Recognition of a basic, aromatic face on a helix-turn-helix protein

The target is a helix-turn-helix domain-containing protein from Pseudomonas, and the site studied here sets a mixed chemical problem. Part of it is greasy and aromatic, part carries a dense group of positively charged side chains, and part is an exposed strand whose backbone can pair with a strand from a partner. A binder must therefore supply hydrophobic surface, negative charge and an edge strand together, each in the right place. The partner was a minibinder of 86 residues.

Target sequence: MQTTQALPDDLISVHAAAEIVGVSVATLATWRSTGRYELDYFKDFRNVYYSRSECIAFRKAHTRRFSIKKAS

Starting binder sequence: PEELLREAKRRLEKALSGYNPSIVALSDNKLRVEADGLAARFEIEEEEGGKLAVYIDAILPGEPSETDRRILEIMFRVAREILAEN

The two are predicted to dock like this:
């Protein structure tokens, strides 16, 4: 984590956020660039951070499960 | 399940080749599948009675795009192939 200042307890790196949301770091970067999904990010000088709780909530709110089983 | 997951990965890489796939094993029964901005997990589970099922957990904050639907349909097809053979 690159920083010259202490971070709030809830802010996490892009790598940690990617792990929580279940996507690659590249996918998070694409989402930031396109603005396609509402997952807020925060800047500190030149670094990007996410809220840990918002990442958890995002994954829970937006993951849809499809189940595939043999046709009877 | 590791061998079955490896086969699923191979088929998904081939079937999704037109969508810039990135597929990584997260465990012996779970894949992370990303293709053209769609992110999902492909999970092979053994259920009651020893039967297999596939679960696809897709991140879909809004209505799926046409491309998202095409990718999901491919993943469903691969899942059905795997299940039919096992």
């Amino acid at each position: 984590m690159q920083t010259t200042q202490a971070l709030p307890d809830d802010l996490i790196s892009v790598h940690a956020a990617a792990e929580i949301v279940g996507v690659s770091v590249a996918t998070l970067a694409t989402w930031r660039s396109t603005g396609r999904y509402e997952l807020d990010y925060f800047k500190d000088f030149r670094n990007v951070y996410y809220s840990r709780s918002e990442c958890i909530a995002f994954r829970k709110a937006h993951t849809r499960r499809f189940s595939i089983k043999k046709a009877s | 399940p590791e061998e079955l997951l490896r086969e699923a990965k191979r088929r998904l890489e081939k079937a999704l080749s037109g969508y810039n796939p990135s597929i990584v094993a997260l465990s012996d029964n779970k894949l992370r599948v990303e293709a053209d901005g769609l992110a999902a997990r492909f999970e092979i589970e053994e259920e009651e009675g020893g039967k297999l099922a596939v679960y696809i957990d897709a991140i879909l904050p809004g209505e799926p795009s046409e491309t998202d639907r095409r990718i999901l349909e491919i993943m469903f097809r691969v899942a059905r192939e795997i299940l039919a053979e096992n």

Both the structures and the effects on binding described here were computed from modelled complexes; nothing was measured.

In the starting model, the binder's fourth strand lay along the target strand running from Thr63 to Ile68. Binder residues Val54, Ile56 and Ala58, with Leu60 just beyond them, paired backbone to backbone with target Ile68, Phe66, Arg64 and His62. Binder Asp57 and Glu43 formed salt bridges with target Arg65, and binder Asp68 formed one with target Arg36. Binder Phe76, Ala79 and Leu83, on the second helix, covered target Ile68, with Phe76 also reaching target Phe66. On the second strand, binder Arg32 and Glu34 met target Val23 and Ser24.

The first mutant carried Leu38→Phe + Arg41→Gln, both on the binder's third strand. Its predicted binding was improved, and it became the running best. Neither Leu38 nor Phe38 held a lasting contact with the target. Arg41 had lain lightly against target Gly22 and Thr63, and Gln41 kept only the touch on Gly22. A plausible reason for the gain is that Arg41 brought positive charge to a site already rich in it, though the two edits were not separated here.

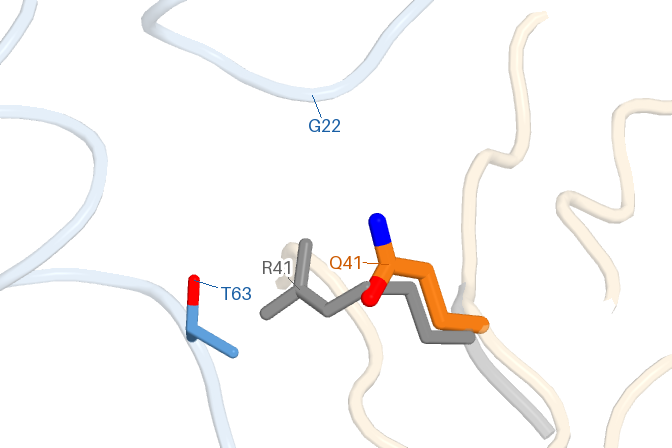
Arg41→Gln beside target Gly22 and Thr63, with the old side chain in gray, the new one in orange and the target's residues in blue. Throughout, dashed lines are the polar contacts of just the one model drawn; the text goes by what most predictions agree on, which may be fewer bonds.

Next came Leu72→Asn, on the binder's second helix. This mutant came out ahead in the prediction and replaced the running best. Leu72 had rested against target Phe66, whereas Asn72 only grazed it. Elsewhere, the backbone of binder Gly37 gained a hydrogen bond to target Arg36, and binder Ile59 gained contact with target Tyr37, while binder Ala39, Val54 and Pro61 each lost a contact. The exchange of a greasy side chain for a polar one beside an aromatic ring does not itself explain a gain, and the contacts leave the matter open.

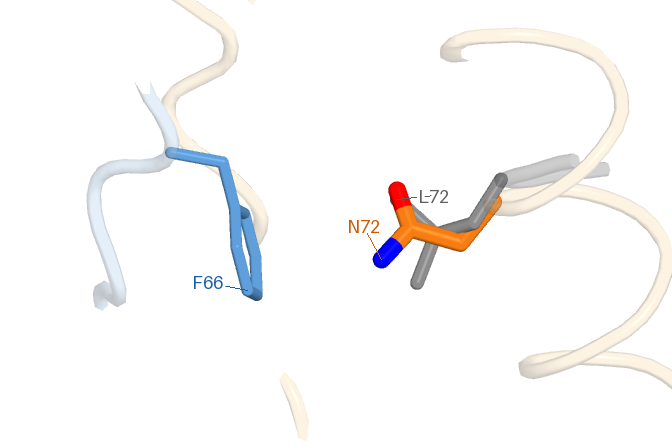
Leu72→Asn beside target Phe66.

Val54→Ile + Ala58→Gly were then made together on the fourth strand. Computed binding went down sharply, and the running best stayed in place. Both residues kept their backbone pairing, Ile54 with target Ile68 and Gly58 with target Arg64. Binder Ile56 lost its side-chain contact with target Phe66, and Gly37 lost its hydrogen bond to target Arg36. Glycine's flexibility may have made the strand less steady, but the pair of edits cannot be divided.

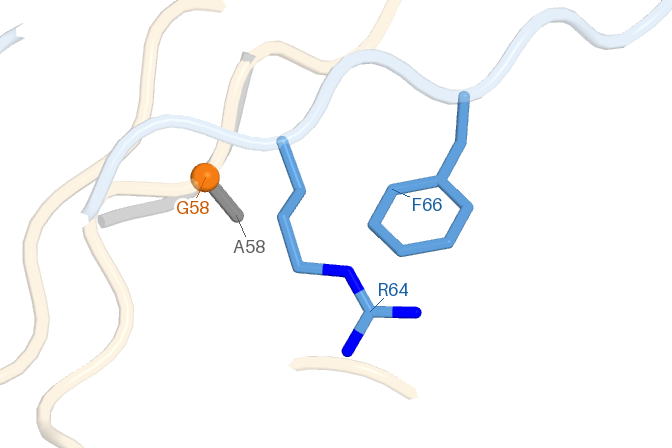
Ala58→Gly beside target Arg64 and Phe66.

The following mutant had a single edit, Asp68→Gln, on the second helix. It is expected to reduce affinity by a large margin, so the running best was kept. Asp68 had formed a salt bridge with target Arg36; Gln68 made only slight contact with target Tyr37. Binder Gly37 also lost its backbone hydrogen bonds to target Trp31 and Arg36. Because glutamine is neutral, the likeliest reason for the fall is the loss of a negative charge facing an arginine.

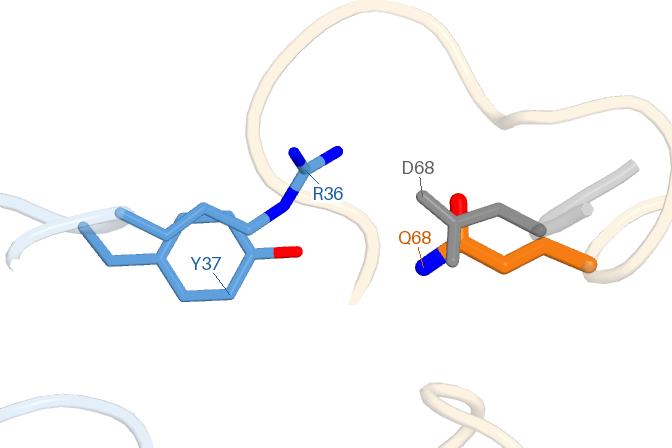
Asp68→Gln beside target Arg36 and Tyr37.

Glu34→Ser + Ala58→Asp changed the second and fourth strands at once. The mutant came out far behind in the prediction and was not carried forward. Glu34 had made hydrogen bonds to the backbone of target Ser24 and to the side chains of Ser24 and Thr27; the shorter Ser34 only skimmed these residues. Asp58 kept the backbone pairing with target Arg64 and added a salt bridge to it. That new charge pair evidently did not make up for what was lost, and the shorter reach of serine is one probable cause.

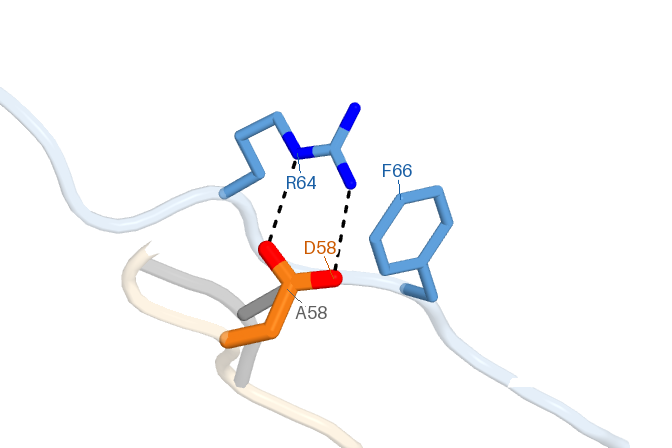
Ala58→Asp beside target Arg64 and Phe66.

Four edits came next: Gly37→Ile + Leu52→Trp + Asp57→Tyr + Ile59→Phe. Predicted affinity fell steeply, and the running best was unchanged. Phe59 spread over more of the target, including Val21, Val23 and His62, but gave up side-chain contact with target Tyr37. Tyr57 replaced the salt bridge to target Arg65 with a hydrogen bond, and binder Glu43 lost its own salt bridge to the same arginine. Ile37 gained contact with target Thr30, and Trp52 found no lasting partner. Weaker charge pairing at Arg65 may have contributed, but no single edit can be blamed.

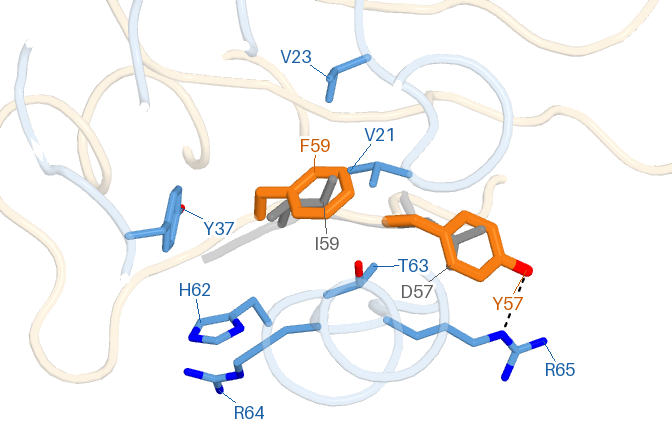
Ile59→Phe and Asp57→Tyr among target Val21, Val23, Tyr37, His62, Thr63, Arg64 and Arg65.

Leu83→Phe was tested alone near the end of the second helix. Predicted binding was essentially unchanged, and the edit was not adopted. Leu83 had covered target Ile68 and Lys69; Phe83 did the same and extended to Lys70, where its backbone also formed a hydrogen bond. Binder Glu47, meanwhile, lost a salt bridge to target Lys69. Both side chains are large and hydrophobic, which probably explains why either could serve.

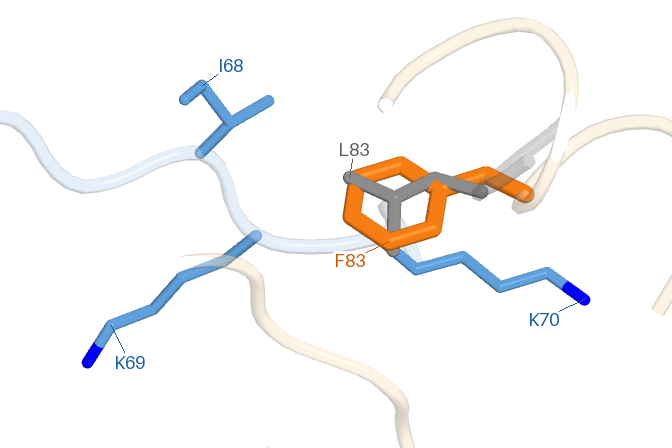
Leu83→Phe beside target Ile68, Lys69 and Lys70.

Ala58→Thr, again a lone edit on the fourth strand, followed. Computed binding hardly moved, and the running best remained as it was. Thr58 preserved the backbone pairing with target Arg64, although binder Ile56 and Leu60 lost side-chain contact with target Phe66. The retained pairing suggests that a small polar side chain can be accommodated here.

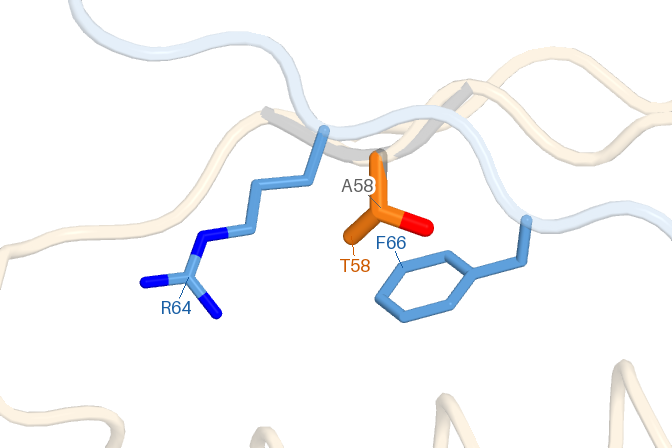
Ala58→Thr beside target Arg64 and Phe66.

Phe38→Leu then restored the starting residue on the third strand. The prediction put this mutant level with the running best, which kept Phe38. Both side chains only brushed target Arg36. With so little contact at stake, the result is unsurprising, and it hints that Phe38 alone may not account for the gain of the first mutant.

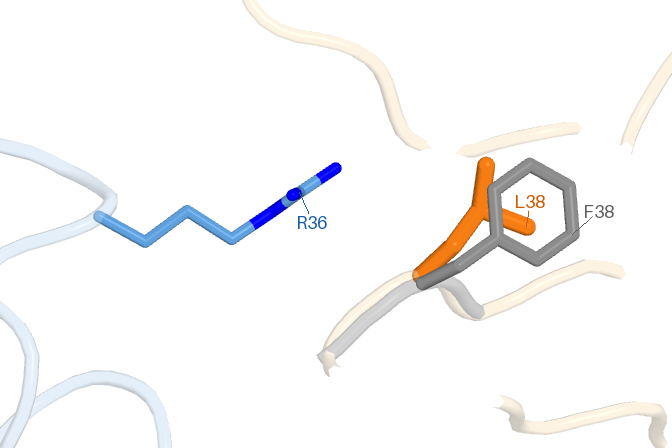
Phe38→Leu beside target Arg36.

A set of aromatic edits came next: Glu34→Tyr + Ala39→Tyr + Gln41→Tyr + Leu52→Phe. The mutant is expected to reduce affinity severely, and it was set aside. The model no longer placed the binder dependably, so no new contacts can be read. In the running best, Glu34 held target Ser24 and Thr27 by hydrogen bonds, while Ala39 sat lightly among target Val23, Thr27 and Trp31. Crowding by several bulky rings is a possible cause, as is the loss of Glu34.

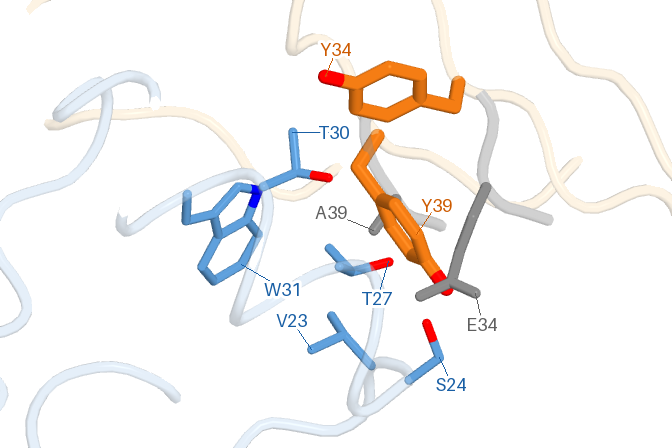
Ala39→Tyr and Glu34→Tyr among target Val23, Ser24, Thr27, Thr30 and Trp31.

Pro1→Met + Arg69→Lys altered the binder's first residue and a position on its second helix. Predicted binding was practically the same, and the running best stood. None of the four side chains, old or new, had a lasting contact with the target. Distance from the interface is the simple explanation, and Arg69→Lys also conserved the positive charge.

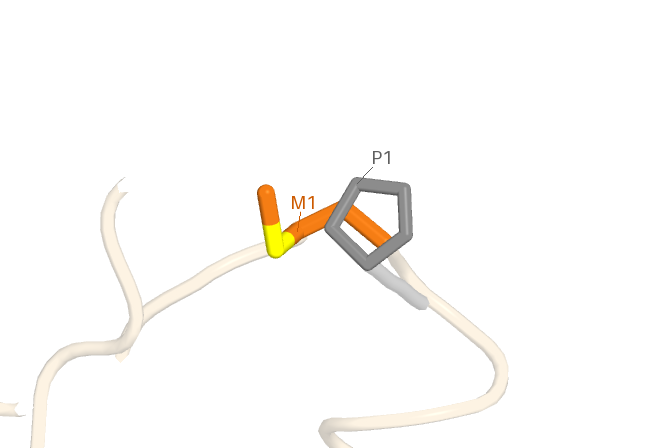
Pro1→Met, with no target residue close enough to be drawn.

The next mutant combined Glu34→Pro + Ala39→Glu + Asp57→Lys + Phe76→Tyr. Its predicted affinity dropped drastically, and it was rejected. Again the binder had no reliable placement, so only the old contacts are informative: Glu34's hydrogen bonds to target Ser24 and Thr27, Asp57's salt bridge with target Arg65, and Phe76's cover over target Phe66 and Ile68. Lys57 would set positive charge against Arg65, a likely source of repulsion, but the share of each edit is unknown.

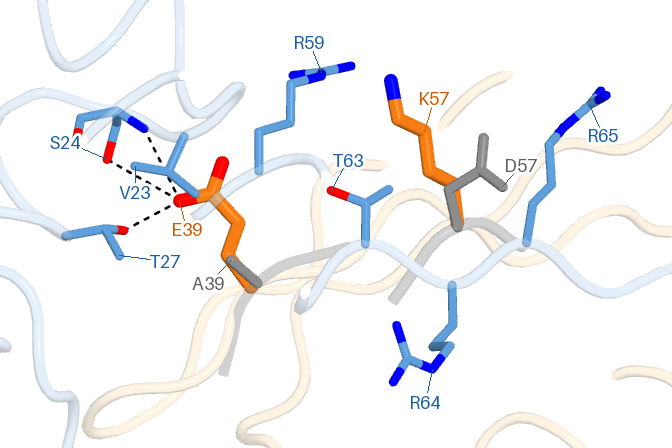
Asp57→Lys and Ala39→Glu among target Val23, Ser24, Thr27, Arg59, Thr63, Arg64 and Arg65.

Asn20→Gly + Asp36→Asn + Gly62→Asp + Asn72→Leu followed, three in loops and the last on the second helix. This mutant came out ahead in the prediction, and all four edits entered the running best. Leu72 returned to rest against target Phe66, a natural match of greasy surfaces. Asn36 lightly met target Thr30, Asp62 lost the slight touch that Gly62 had made on target Arg64, and position 20 stayed clear of the target. Since Leu72→Asn had itself been favored earlier, the gain cannot simply be assigned to the leucine.

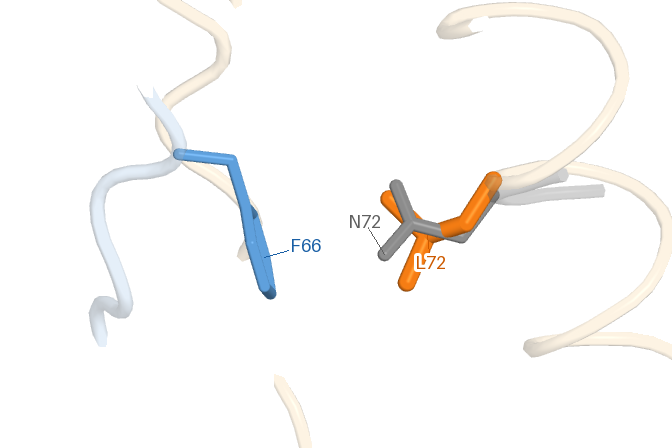
Asn72→Leu beside target Phe66.

Val54→Asp + Ile59→Tyr were placed on the fourth strand of this new running best. Predicted binding was greatly reduced, and neither edit was kept. Asp54 retained the backbone pairing with target Ile68. Tyr59 touched more of the target than Ile59 had, and its side chain made a hydrogen bond to the backbone of target Val21. The contacts do not explain the fall; they do show that broader contact need not bring better predicted binding.

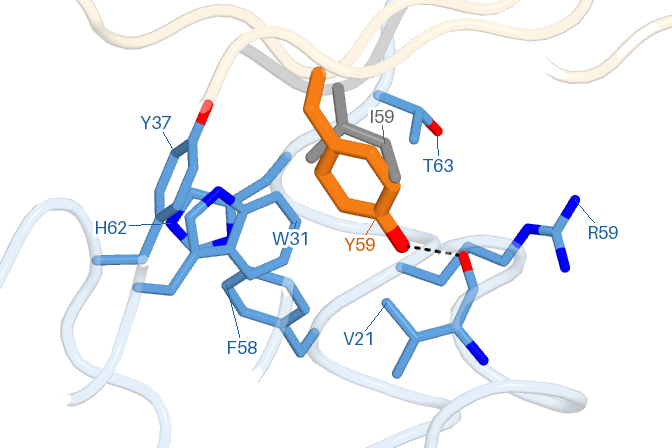
Ile59→Tyr among target Val21, Trp31, Tyr37, Phe58, Arg59, His62 and Thr63.

Gln41→Glu + Ala53→Thr + Ala58→Gln + Ala84→Arg made up the next mutant. Computed binding was about level, and the running best was retained. Glu41 still lightly met target Gly22, Thr53 still lay against target Lys69, Gln58 kept its backbone pairing with target Arg64, and Arg84 stayed only loosely near target Lys70. The local contacts were largely preserved, which fits the flat result, though opposing effects could be hidden within the group.

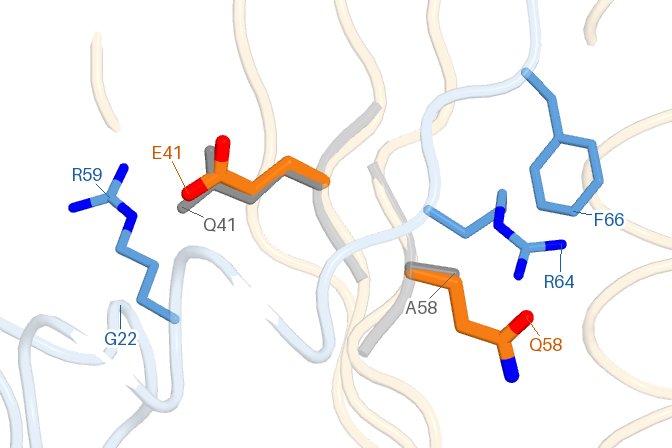
Ala58→Gln and Gln41→Glu among target Gly22, Arg59, Arg64 and Phe66.

Arg32→Tyr + Glu43→Asp + Leu72→Gln + Ala84→Thr were then tried together. The mutant fell far behind in the prediction and was dropped. Tyr32 lost Arg32's contacts with target Val23 and Ser24, keeping only a faint one with Gly22. Asp43 no longer formed the salt bridge to target Arg65, and Gln72 lost most of Leu72's contact with target Phe66. Aspartate has the same charge as glutamate but is shorter, which may be why the bridge was lost; the other edits could matter as much.

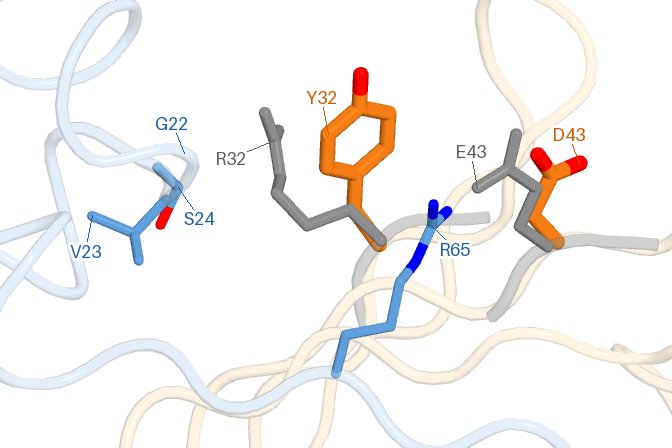
Arg32→Tyr and Glu43→Asp among target Gly22, Val23, Ser24 and Arg65.

Ile56→Met + Ile59→Val + Ala79→Glu + Arg80→Met affected the fourth strand and second helix. Predicted affinity was plainly lower, and the running best was left as it stood. Val59 kept the contacts of Ile59 with target Trp31, Tyr37 and Phe58. Met56 kept its backbone pairing but moved its side-chain contact from target Ile68 to Phe66. Glu79 still lay against target Ile68, and Met80 joined it there, while binder Leu72 lost its hold on target Phe66. A charged glutamate beside a greasy isoleucine is a poor match and may have contributed.

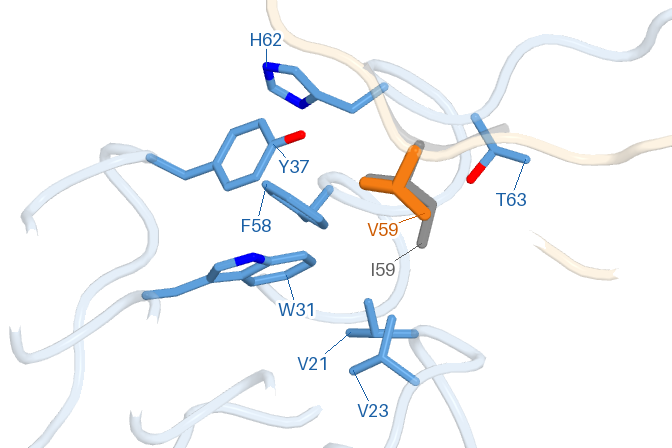
Ile59→Val among target Val21, Val23, Trp31, Tyr37, Phe58, His62 and Thr63.

The overall best was thus the mutant that brought in Gly20, Asn36, Asp62 and Leu72, on top of Phe38 and Gln41 from the first. Its predicted binding was far better than that of the starting design.

Final binder sequence: PEELLREAKRRLEKALSGYGPSIVALSDNKLRVEANGFAAQFEIEEEEGGKLAVYIDAILPDEPSETDRRILEIMFRVAREILAEN

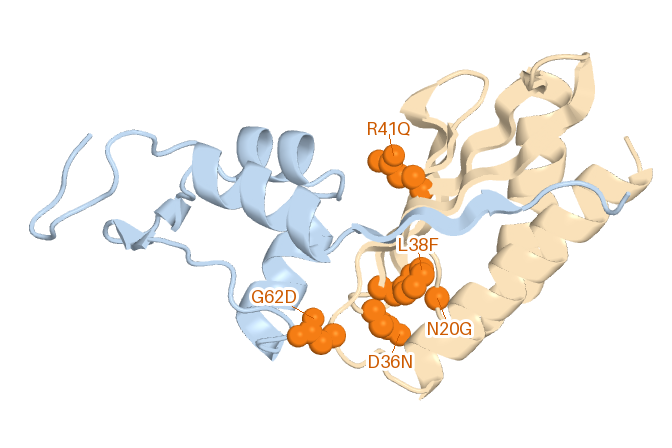
The whole final complex, with the target in pale blue, the binder in pale orange and the side chains that differ from the start as orange spheres.

Taken together, the predictions favor a binder that meets this target's charge and its greasy surface separately. The clearest need is a negative side chain at binder position 68, facing target Arg36, since neutralizing it alone was costly. Acidic residues at binder positions 57 and 43 suit target Arg65, and a glutamate at 34 suits Ser24 and Thr27; every mutant that changed one of these did badly, but always with other edits present. Arg32, against target Val23 and Ser24, carries the same caution.

The fourth strand should keep its backbone pairing with the target, although pairing alone did not secure a good prediction. Position 58 accepted threonine, and glutamine within a neutral group, while glycine and aspartate appeared only in mutants that fared badly. Isoleucine at 59 is the safest choice, as phenylalanine, tyrosine and valine all occurred in losing combinations. On the second helix, hydrophobic side chains at 76 and 83 suit target Phe66 and Ile68, with leucine and phenylalanine equally acceptable at 83, and a small alanine at 79 fits beside Ile68. Position 72 remains unsettled: asparagine was favored in one setting, and leucine, with companions, in another. What to avoid is added positive charge near the target's arginines, lost acidic partners, and bulky aromatic groups introduced several at a time.